Side-chain replacements in a minibinder against a Pedobacter sigma factor

The starting design is a three-helix minibinder modelled against a largely helical target, an ECF-subfamily RNA polymerase sigma-70 factor from Pedobacter (possibly just one domain of it). All structures and changes in binding described here are computed, and none is measured.

Target sequence: MANYNTFSDLELISLLKDSAHDQKAFSEIYSRYVRVLIRFAESKLYTLEDARDVIHDLFTGLWDERSTLEIQESLKSYLFGIAKYKIINKIRKNIVRESYAEKLRTLSPAYHSLEEELNAKELRTNVRSKLDQLPQKTRYIYQSSRDEHKSIKEIAEELNLSDQTVKNQISIALNHLRKSLSAFFFCLF

Starting design: MTLMEFIEKFLKDLGYDEKSIEKELKKIEKFLKKIKKKKNNKKAKKKIKIFLEKFLVLLEIFF

The two are predicted to dock like this:
């Protein structure tokens, strides 16, 4: 009955801010993205329970903050960005719980020392530089998968390639990045 | 899932072979055991924090 499934993501974002339409707009956004987000989270968290927990928390937050949303990218990229943040935070909590220093559980995720910020920036710069060394097509395929969160099938259809060719190109990119990582474990000692 | 299990899975996802994974995990275990001996040492707690944050940054980069 509700034809919200015909609205674009941009239209749904606008409707989400309108109290007359917010519940139906939210329901449609949830239907579009919940399964792919859970699948993504499960691939990183390795348990369905943790993945569901993270993604339902994501949607609770989306609902709570709906009136103040400022989305300058696609809705998909926005949701995946939040998912990545929440997945990392879930992993941090799991690690600390298992852990080597009970005091780390009380540290704010937002607080970082200057040393930690510089180390993270250096690592990101190194990876960016190595991505720039890839052939344009390989880099496009990798970034489509990582930054645009396109499936292998979606990328293959877009570029008129086989699924296996897309998988191979992603593997090439990952192998290149792996080789370019400085001995990150040496930096820990 | 434990820290060592997350690290093992991360290295597998990056395409490391089993010998390289075993080697890196042993290095990490040795590092963490050394820090455990220094309980309540401010320097040791800082080293664990830096290690965990670097690992989490690597996860973020390769997500």
């Amino acid at each position: 009955m509700a034809n919200y499934n015909t609205f674009s993501d941009l239209e749904l974002i606008s409707l989400l801010k309108d109290s007359a339409h917010d519940q139906k707009a939210f329901s449609e956004i949830y239907s579009r993205y919940v399964r792919v987000l859970i699948r993504f989270a499960e691939s990183k968290l390795y348990t369905l329970e943790d993945a569901r927990d993270v993604i339902h928390d994501l949607f609770t937050g989306l609902w709570d903050e709906r009136s103040t949303l400022e989305i300058q990218e696609s809705l998909k990229s926005y949701l995946f960005g939040i998912a990545k943040y929440k997945i990392i935070n879930k992993i941090r909590k799991n690690i600390v719980r298992e852990s080597y220093a009970e005091k780390l559980r009380t540290l704010s995720p937002a607080y970082h020392s200057l040393e930690e910020e510089l180390n993270a920036k250096e690592l990101r710069t190194n990876v960016r530089s190595k991505l720039d060394q890839l052939p344009q097509k390989t880099r496009y395929i990798y970034q489509s998968s990582r930054d645009e969160h396109k499936s292998i099938k979606e990328i293959a259809e877009e570029l008129n390639l086989s699924d296996q060719t897309v998988k191979n190109q992603i593997s090439i990119a990952l192998n290149h990045l792996r080789k370019s990582l400085s001995a990150f474990f040496f930096c820990l000692f | 899932m434990t820290l060592m299990e997350f690290i093992e899975k991360f290295l597998k996802d990056l395409g490391y072979d089993e010998k390289s994974i075993e080697k890196e995990l042993k290095k990490i275990e040795k590092f963490l055991k050394k820090i455990k001996k220094k309980k309540n040492n401010k320097k040791a707690k800082k080293k664990i924090k830096i290690f965990l944050e670097k690992f989490l940054v690597l996860l973020e980069i390769f997500f």

The binder's third helix makes most of the contact. Its nonpolar side chains meet target Ile88, Ile91, Ile95, Leu123 and Leu181, while its charged ones pair with target Arg92, Glu115, Glu116 and Arg124. The first helix reaches target Tyr46 and Arg178, and the second reaches target Tyr100 and Phe185. Each step alters the template, meaning the best design so far, and every replacement is in the binder.

Step 1. The replacements are p.Leu14Met and p.Lys49Arg. Leu14 forms a backbone hydrogen bond with target Arg178; Lys49 touches target Leu104 and Leu107 and pairs with Glu116. Due to these changes, the predicted interaction is reinforced, and this becomes the template. Met14 keeps the hydrogen bond and reaches target Leu174 and Leu181, while Arg49 keeps the salt bridge. Flexible methionine may fit that nonpolar patch better, although neither replacement is tested alone.

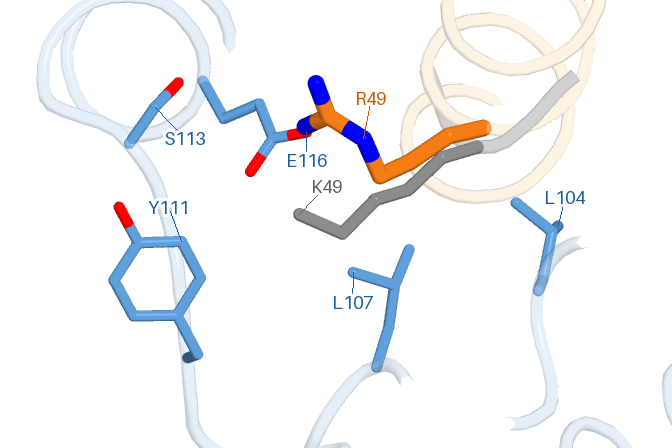
Binder p.Lys49Arg near target Leu104, Leu107 and Glu116, with the old side chain gray, the new one orange and target residues blue. Dashes in these pictures mark polar contacts in a single prediction; the text counts only contacts that most of the models share.

Step 2. In p.Phe55Leu and p.Leu58Phe, the first position grazes target Phe184 and the second rests against target Leu123, Leu181 and Phe184. Relative to the template, the pair makes a poorer predicted binder and is dropped. Leu55 only brushes the target, and Phe58 lies against target Phe184 and Phe185, away from both leucines. The ring may be too bulky for leucine's place.

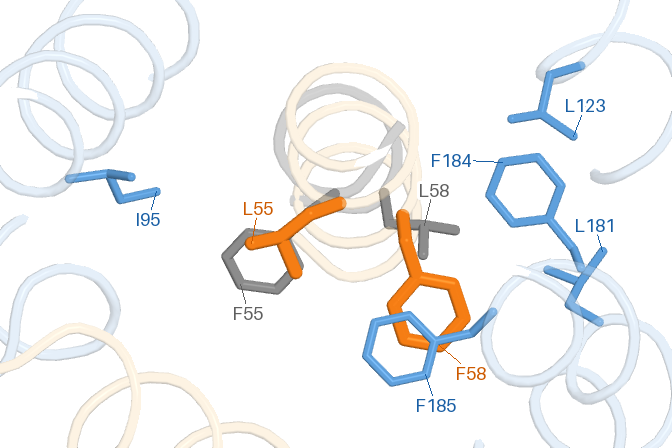
Binder p.Leu58Phe and p.Phe55Leu with target Ile95, Leu123, Leu181, Phe184 and Phe185.

Step 3. Consider p.Tyr16Phe and p.Lys39Gln. Tyr16 leans on target Arg178 and Leu181, and Lys39 hardly reaches target Lys103. Predicted affinity is neither raised nor lowered appreciably, so the template stands. Phe16 adds contact with target Ser182 and Phe186, while Gln39 has no lasting partner. Both the tyrosine hydroxyl and the lysine charge appear dispensable.

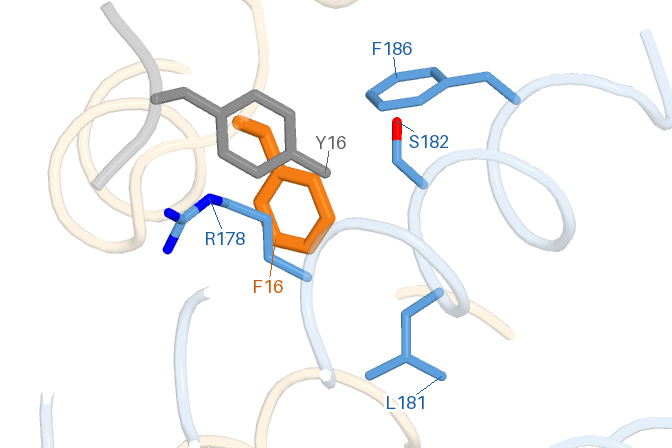
Binder p.Tyr16Phe with target Arg178, Leu181, Ser182 and Phe186.

Step 4. This step combines p.Leu59Met, p.Glu60Asp and p.Phe63His. Leu59 touches target Ile91, Glu60 pairs with target Arg124, and Phe63 sits among target Lys44, Lys84, Ile87, Ile88 and Ile91. With these replacements, the modelled complex seems far more loosely bound, and they are discarded. No reliable placement emerges, so the cause is uncertain. Aspartate may be too short for the salt bridge, or histidine too polar for its surroundings.

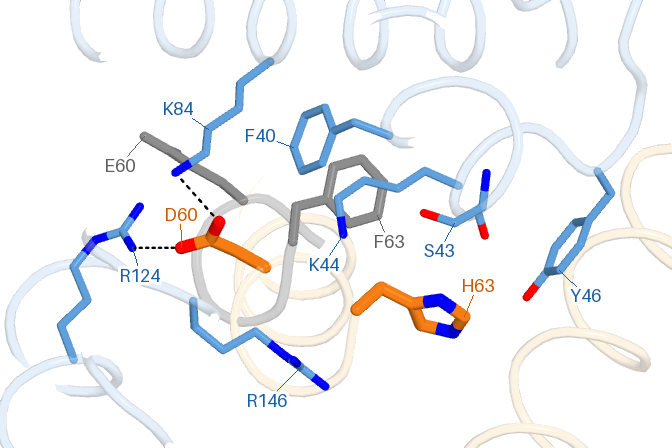
Binder p.Phe63His and p.Glu60Asp near target Phe40, Lys44, Lys84 and Arg124.

Step 5. Here p.Leu58Phe accompanies p.Phe63Ala. Leu58 contacts target Leu123, Leu181 and Phe184, and Phe63 lies between target lysines and isoleucines. Due to this pair, the predicted interaction is severely undermined, and the template stays. The binder cannot be positioned with confidence. Crowding at 58 and a gap left at 63 are both plausible causes.

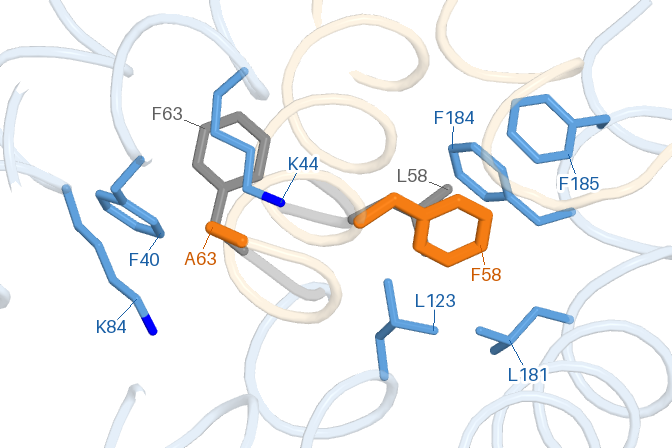
Binder p.Phe63Ala and p.Leu58Phe with target Lys44, Lys84, Leu123, Leu181 and Phe184.

Step 6. The replacements are p.Tyr16Phe and p.Glu60Tyr. Tyr16 meets target Arg178 and Leu181; Glu60 touches target Ile88 and pairs with Arg124. Relative to the template, they make a poorer predicted binder and are set aside. Tyr60 still touches target Ile88, but the salt bridge goes and the binder shifts. Since Phe16 was tolerated in step 3, the lost charge is the likelier cause.

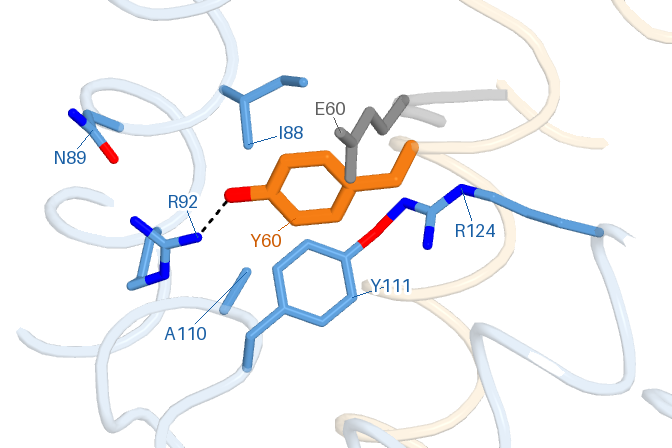
Binder p.Glu60Tyr near target Ile88, Arg92 and Arg124.

Step 7. Consider p.Phe62Ser, where the original ring rests on target Val127 and Leu177. Predicted affinity is essentially level with the template's, and Phe62 is retained. Ser62 merely grazes target Arg146, while binder Asn41 gains a hydrogen bond to target Lys103. Either the ring contributes little or adjustments elsewhere offset its loss.

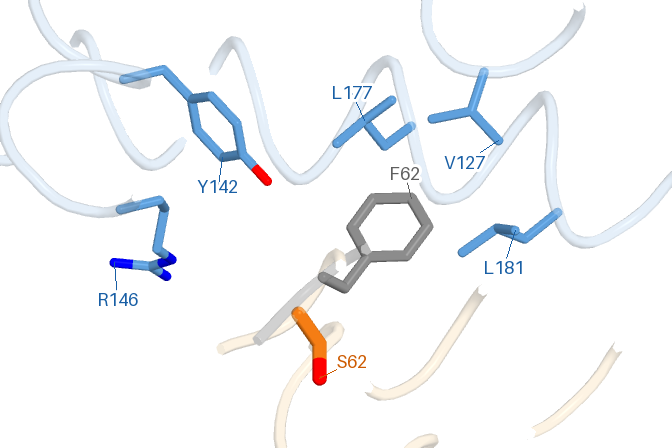
Binder p.Phe62Ser with target Val127, Arg146 and Leu177.

Step 8. The replacement p.Phe63Tyr adds a hydroxyl to the ring lying among target Lys44, Lys84, Ile87, Ile88 and Ile91. With it, the modelled complex seems more tightly bound, and this becomes the template. Tyr63 keeps only target Lys44, while binder Leu11 and Tyr16 gain target Phe186. A polar tip may suit the lysine-lined surroundings, but the contacts do not clearly explain the gain.

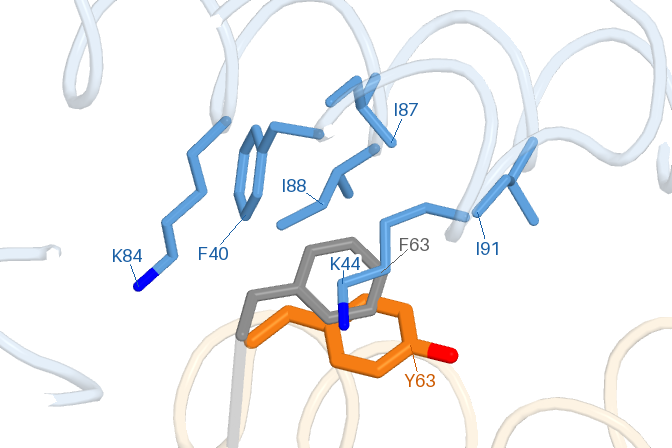
Binder p.Phe63Tyr with target Lys44, Lys84, Ile87, Ile88 and Ile91.

Step 9. Now p.Leu58Phe is made alone, with Leu58 touching target Leu181, Phe184 and Phe185. Due to this replacement, the predicted interaction is strongly undermined, and leucine stays. Phe58 keeps those neighbours and adds target Leu123, but binder Lys54 loses its hydrogen bond to the backbone of target Phe184. The larger ring probably wedges the surfaces apart, consistent with steps 2 and 5: more neighbours need not mean a better fit.

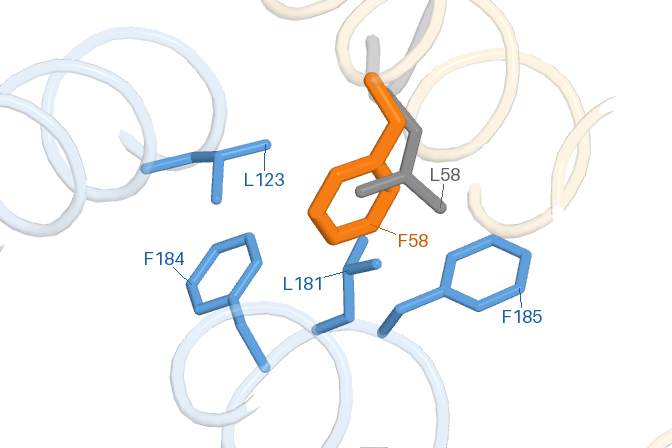
Binder p.Leu58Phe with target Leu123, Leu181, Phe184 and Phe185.

Step 10. This step pairs p.Leu52Phe with p.Glu53Gln. Leu52 contacts target Ile95 and Leu104, and Glu53 lies close to the like-charged target Glu116. Relative to the template, the pair makes a much poorer predicted binder and is dropped. Phe52 loses target Leu104, while Gln53 remains beside target Glu116. Removing a repulsion would ordinarily help, so the ring's bulk is suspect, though the effects are not separated.

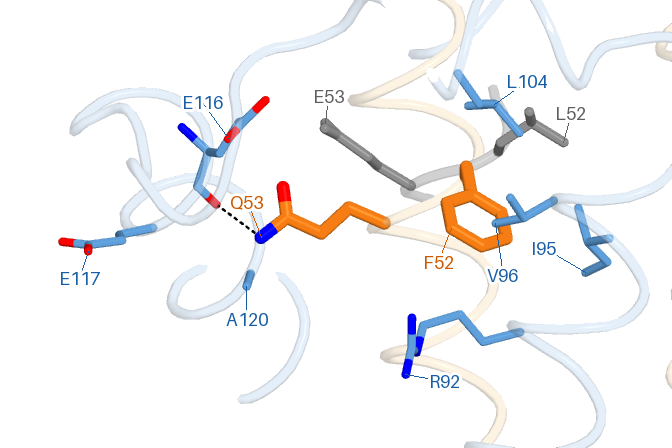
Binder p.Leu52Phe and p.Glu53Gln with target Arg92, Ile95, Leu104 and Glu116.

Step 11. Consider p.Ile28Glu, at a second-helix position touching target Phe189. Predicted affinity is sharply lowered, and the template stands. Glu28 lies against target Phe185, and binder Leu11 and Tyr16 lose target Phe186. A carboxylate among aromatic rings probably gives up water without finding a charged partner.

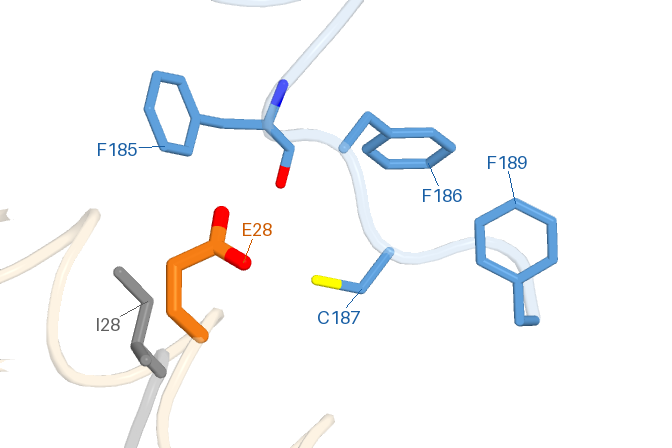
Binder p.Ile28Glu with target Phe185, Phe186 and Phe189.

Step 12. The replacements are p.Ile50Met, p.Leu59Tyr and p.Phe62Tyr. Ile50 touches target Glu115, Leu59 meets target Ile88 and Ile91, and Phe62 meets target Val127 and Leu177. With all three, the modelled complex seems much more loosely bound, and none is kept. Met50 and Tyr59 retain their neighbours, while Tyr62 trades target Val127 for Leu181. Added bulk and hydroxyls may fit these nonpolar sites badly, but no single cause is established.

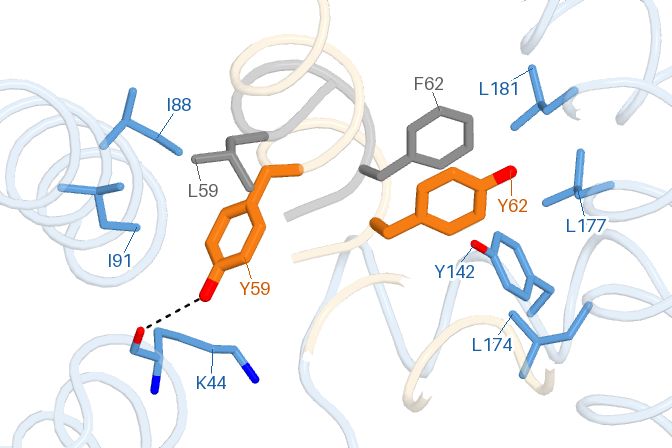
Binder p.Phe62Tyr and p.Leu59Tyr with target Ile88, Ile91, Leu177 and Leu181.

Step 13. The replacement p.Phe6Tyr alters a ring resting on target Ile91 and Asn94. The predicted interaction is largely undisturbed, and Phe6 stays. Tyr6 adds contact with target Ile95 and a hydrogen bond to target Asn94. That bond may only repay the cost of taking the hydroxyl out of water.

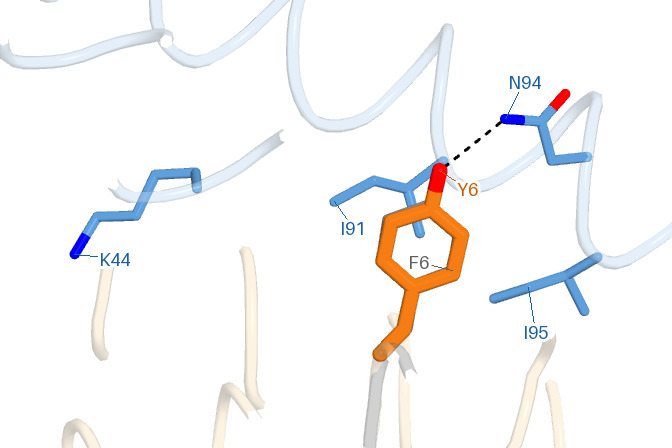
Binder p.Phe6Tyr with target Ile91, Asn94 and Ile95.

Step 14. This step combines p.Met1Ser, p.Glu24His and p.Lys54Met. Met1 touches target Tyr46, and Glu24 touches target Phe186. Lys54 lies along target Phe184, Phe185 and Leu188 and hydrogen-bonds to the Phe184 backbone. Relative to the template, the set makes a better predicted binder and is carried forward. Ser1 has no steady partner, His24 meets target Phe185, and Met54 rests on target Phe184. Removing charges from this nonpolar surface plausibly helps, though the credit cannot be divided.

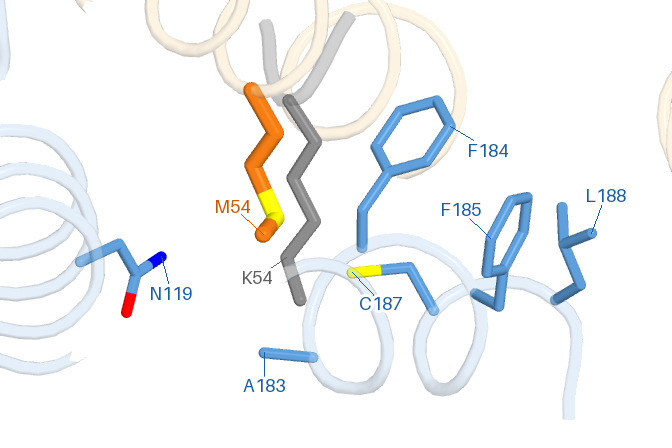
Binder p.Lys54Met with target Phe184, Phe185 and Leu188.

Step 15. Consider p.Leu11Ala and p.Glu60Gln. Leu11 skims target Phe185; Glu60 touches target Ile88, forms a backbone hydrogen bond with Lys84 and pairs with Arg124. Predicted affinity is greatly lowered, so the template stands. Ala11 loses touch with the target, and Gln60 keeps its partners but offers target Arg124 only a hydrogen bond. The missing charge fits steps 4 and 6, although the smaller Ala11 could also loosen the binder's own core.

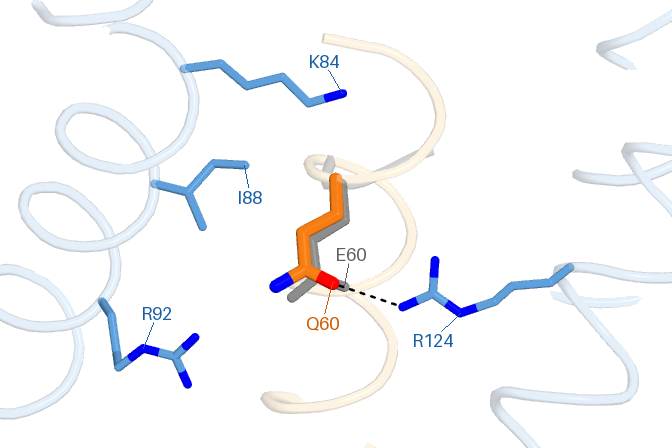
Binder p.Glu60Gln with target Lys84, Ile88 and Arg124.

Step 16. In p.Leu56Ile and p.Val57Thr, the first position lies along target Arg92 and the second against target Ala120 and Leu123. With this pair, the modelled complex seems about as tightly bound, and the template is unchanged. Both new residues keep the same neighbours, probably because their sizes closely match the originals.

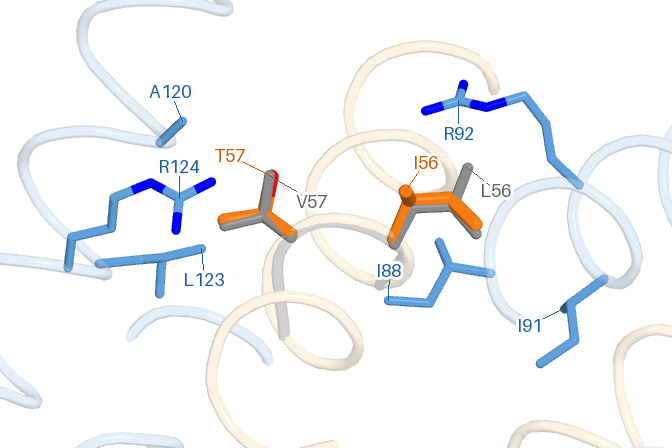
Binder p.Val57Thr and p.Leu56Ile with target Arg92, Ala120 and Leu123.

Step 17. The replacements are p.Leu3His and p.Lys9Tyr. Leu3 contacts target Ile95, and Lys9 lies against target Lys44 and Tyr46. Due to this pair, the predicted interaction is badly undermined, and both are discarded. The model finds no dependable arrangement. A polar ring against isoleucine, or a rigid ring replacing flexible lysine, could be responsible.

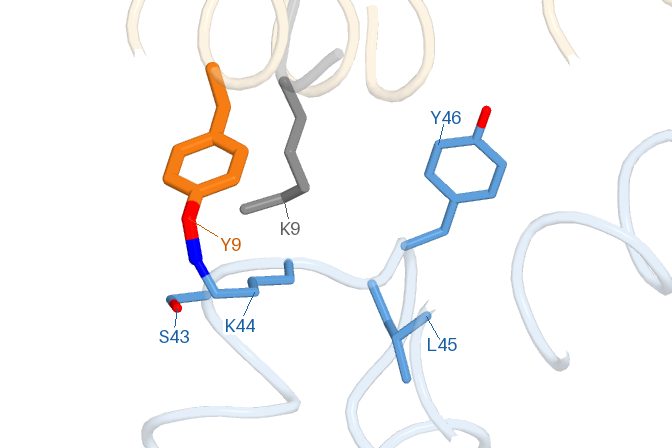
Binder p.Lys9Tyr with target Ser43, Lys44, Leu45 and Tyr46.

The best design comes from step 14 and carries p.Met1Ser, p.Leu14Met, p.Glu24His, p.Lys49Arg, p.Lys54Met and p.Phe63Tyr. It is predicted to bind far better than the starting design, and its interface is modelled with confidence.

Final design: STLMEFIEKFLKDMGYDEKSIEKHLKKIEKFLKKIKKKKNNKKAKKKIRIFLEMFLVLLEIFY

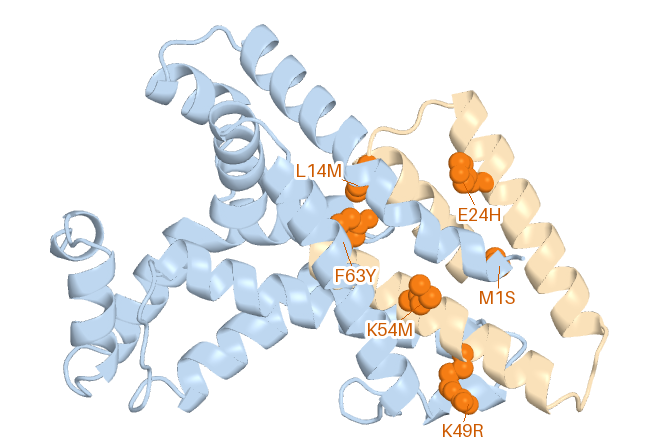
The final complex, with the target pale blue, the binder pale orange and side chains that differ from the start as orange spheres.

Against this target, the predictions favor a closely fitting, largely nonpolar third helix flanked by charge pairs. The clearest single-position preferences in the binder are leucine over phenylalanine at 58, tyrosine over phenylalanine at 63, and isoleucine over glutamate at 28. Combined replacements also point to glutamate at 60, facing target Arg124, and leucines at 3, 52 and 59, facing the target's isoleucines. The favored design has Met14 beside target Leu174 and Leu181, Arg49 paired with target Glu116, and uncharged residues at 24 and 54 beside target Phe185 and Phe184.

Binder positions 6, 16, 39, 56 and 57 tolerate the modest changes tried, and 62 even accepts serine. The predictions argue against extra bulk at snug aliphatic sites, charge against the target's aromatic patch, and shortening or neutralizing the acid at binder position 60.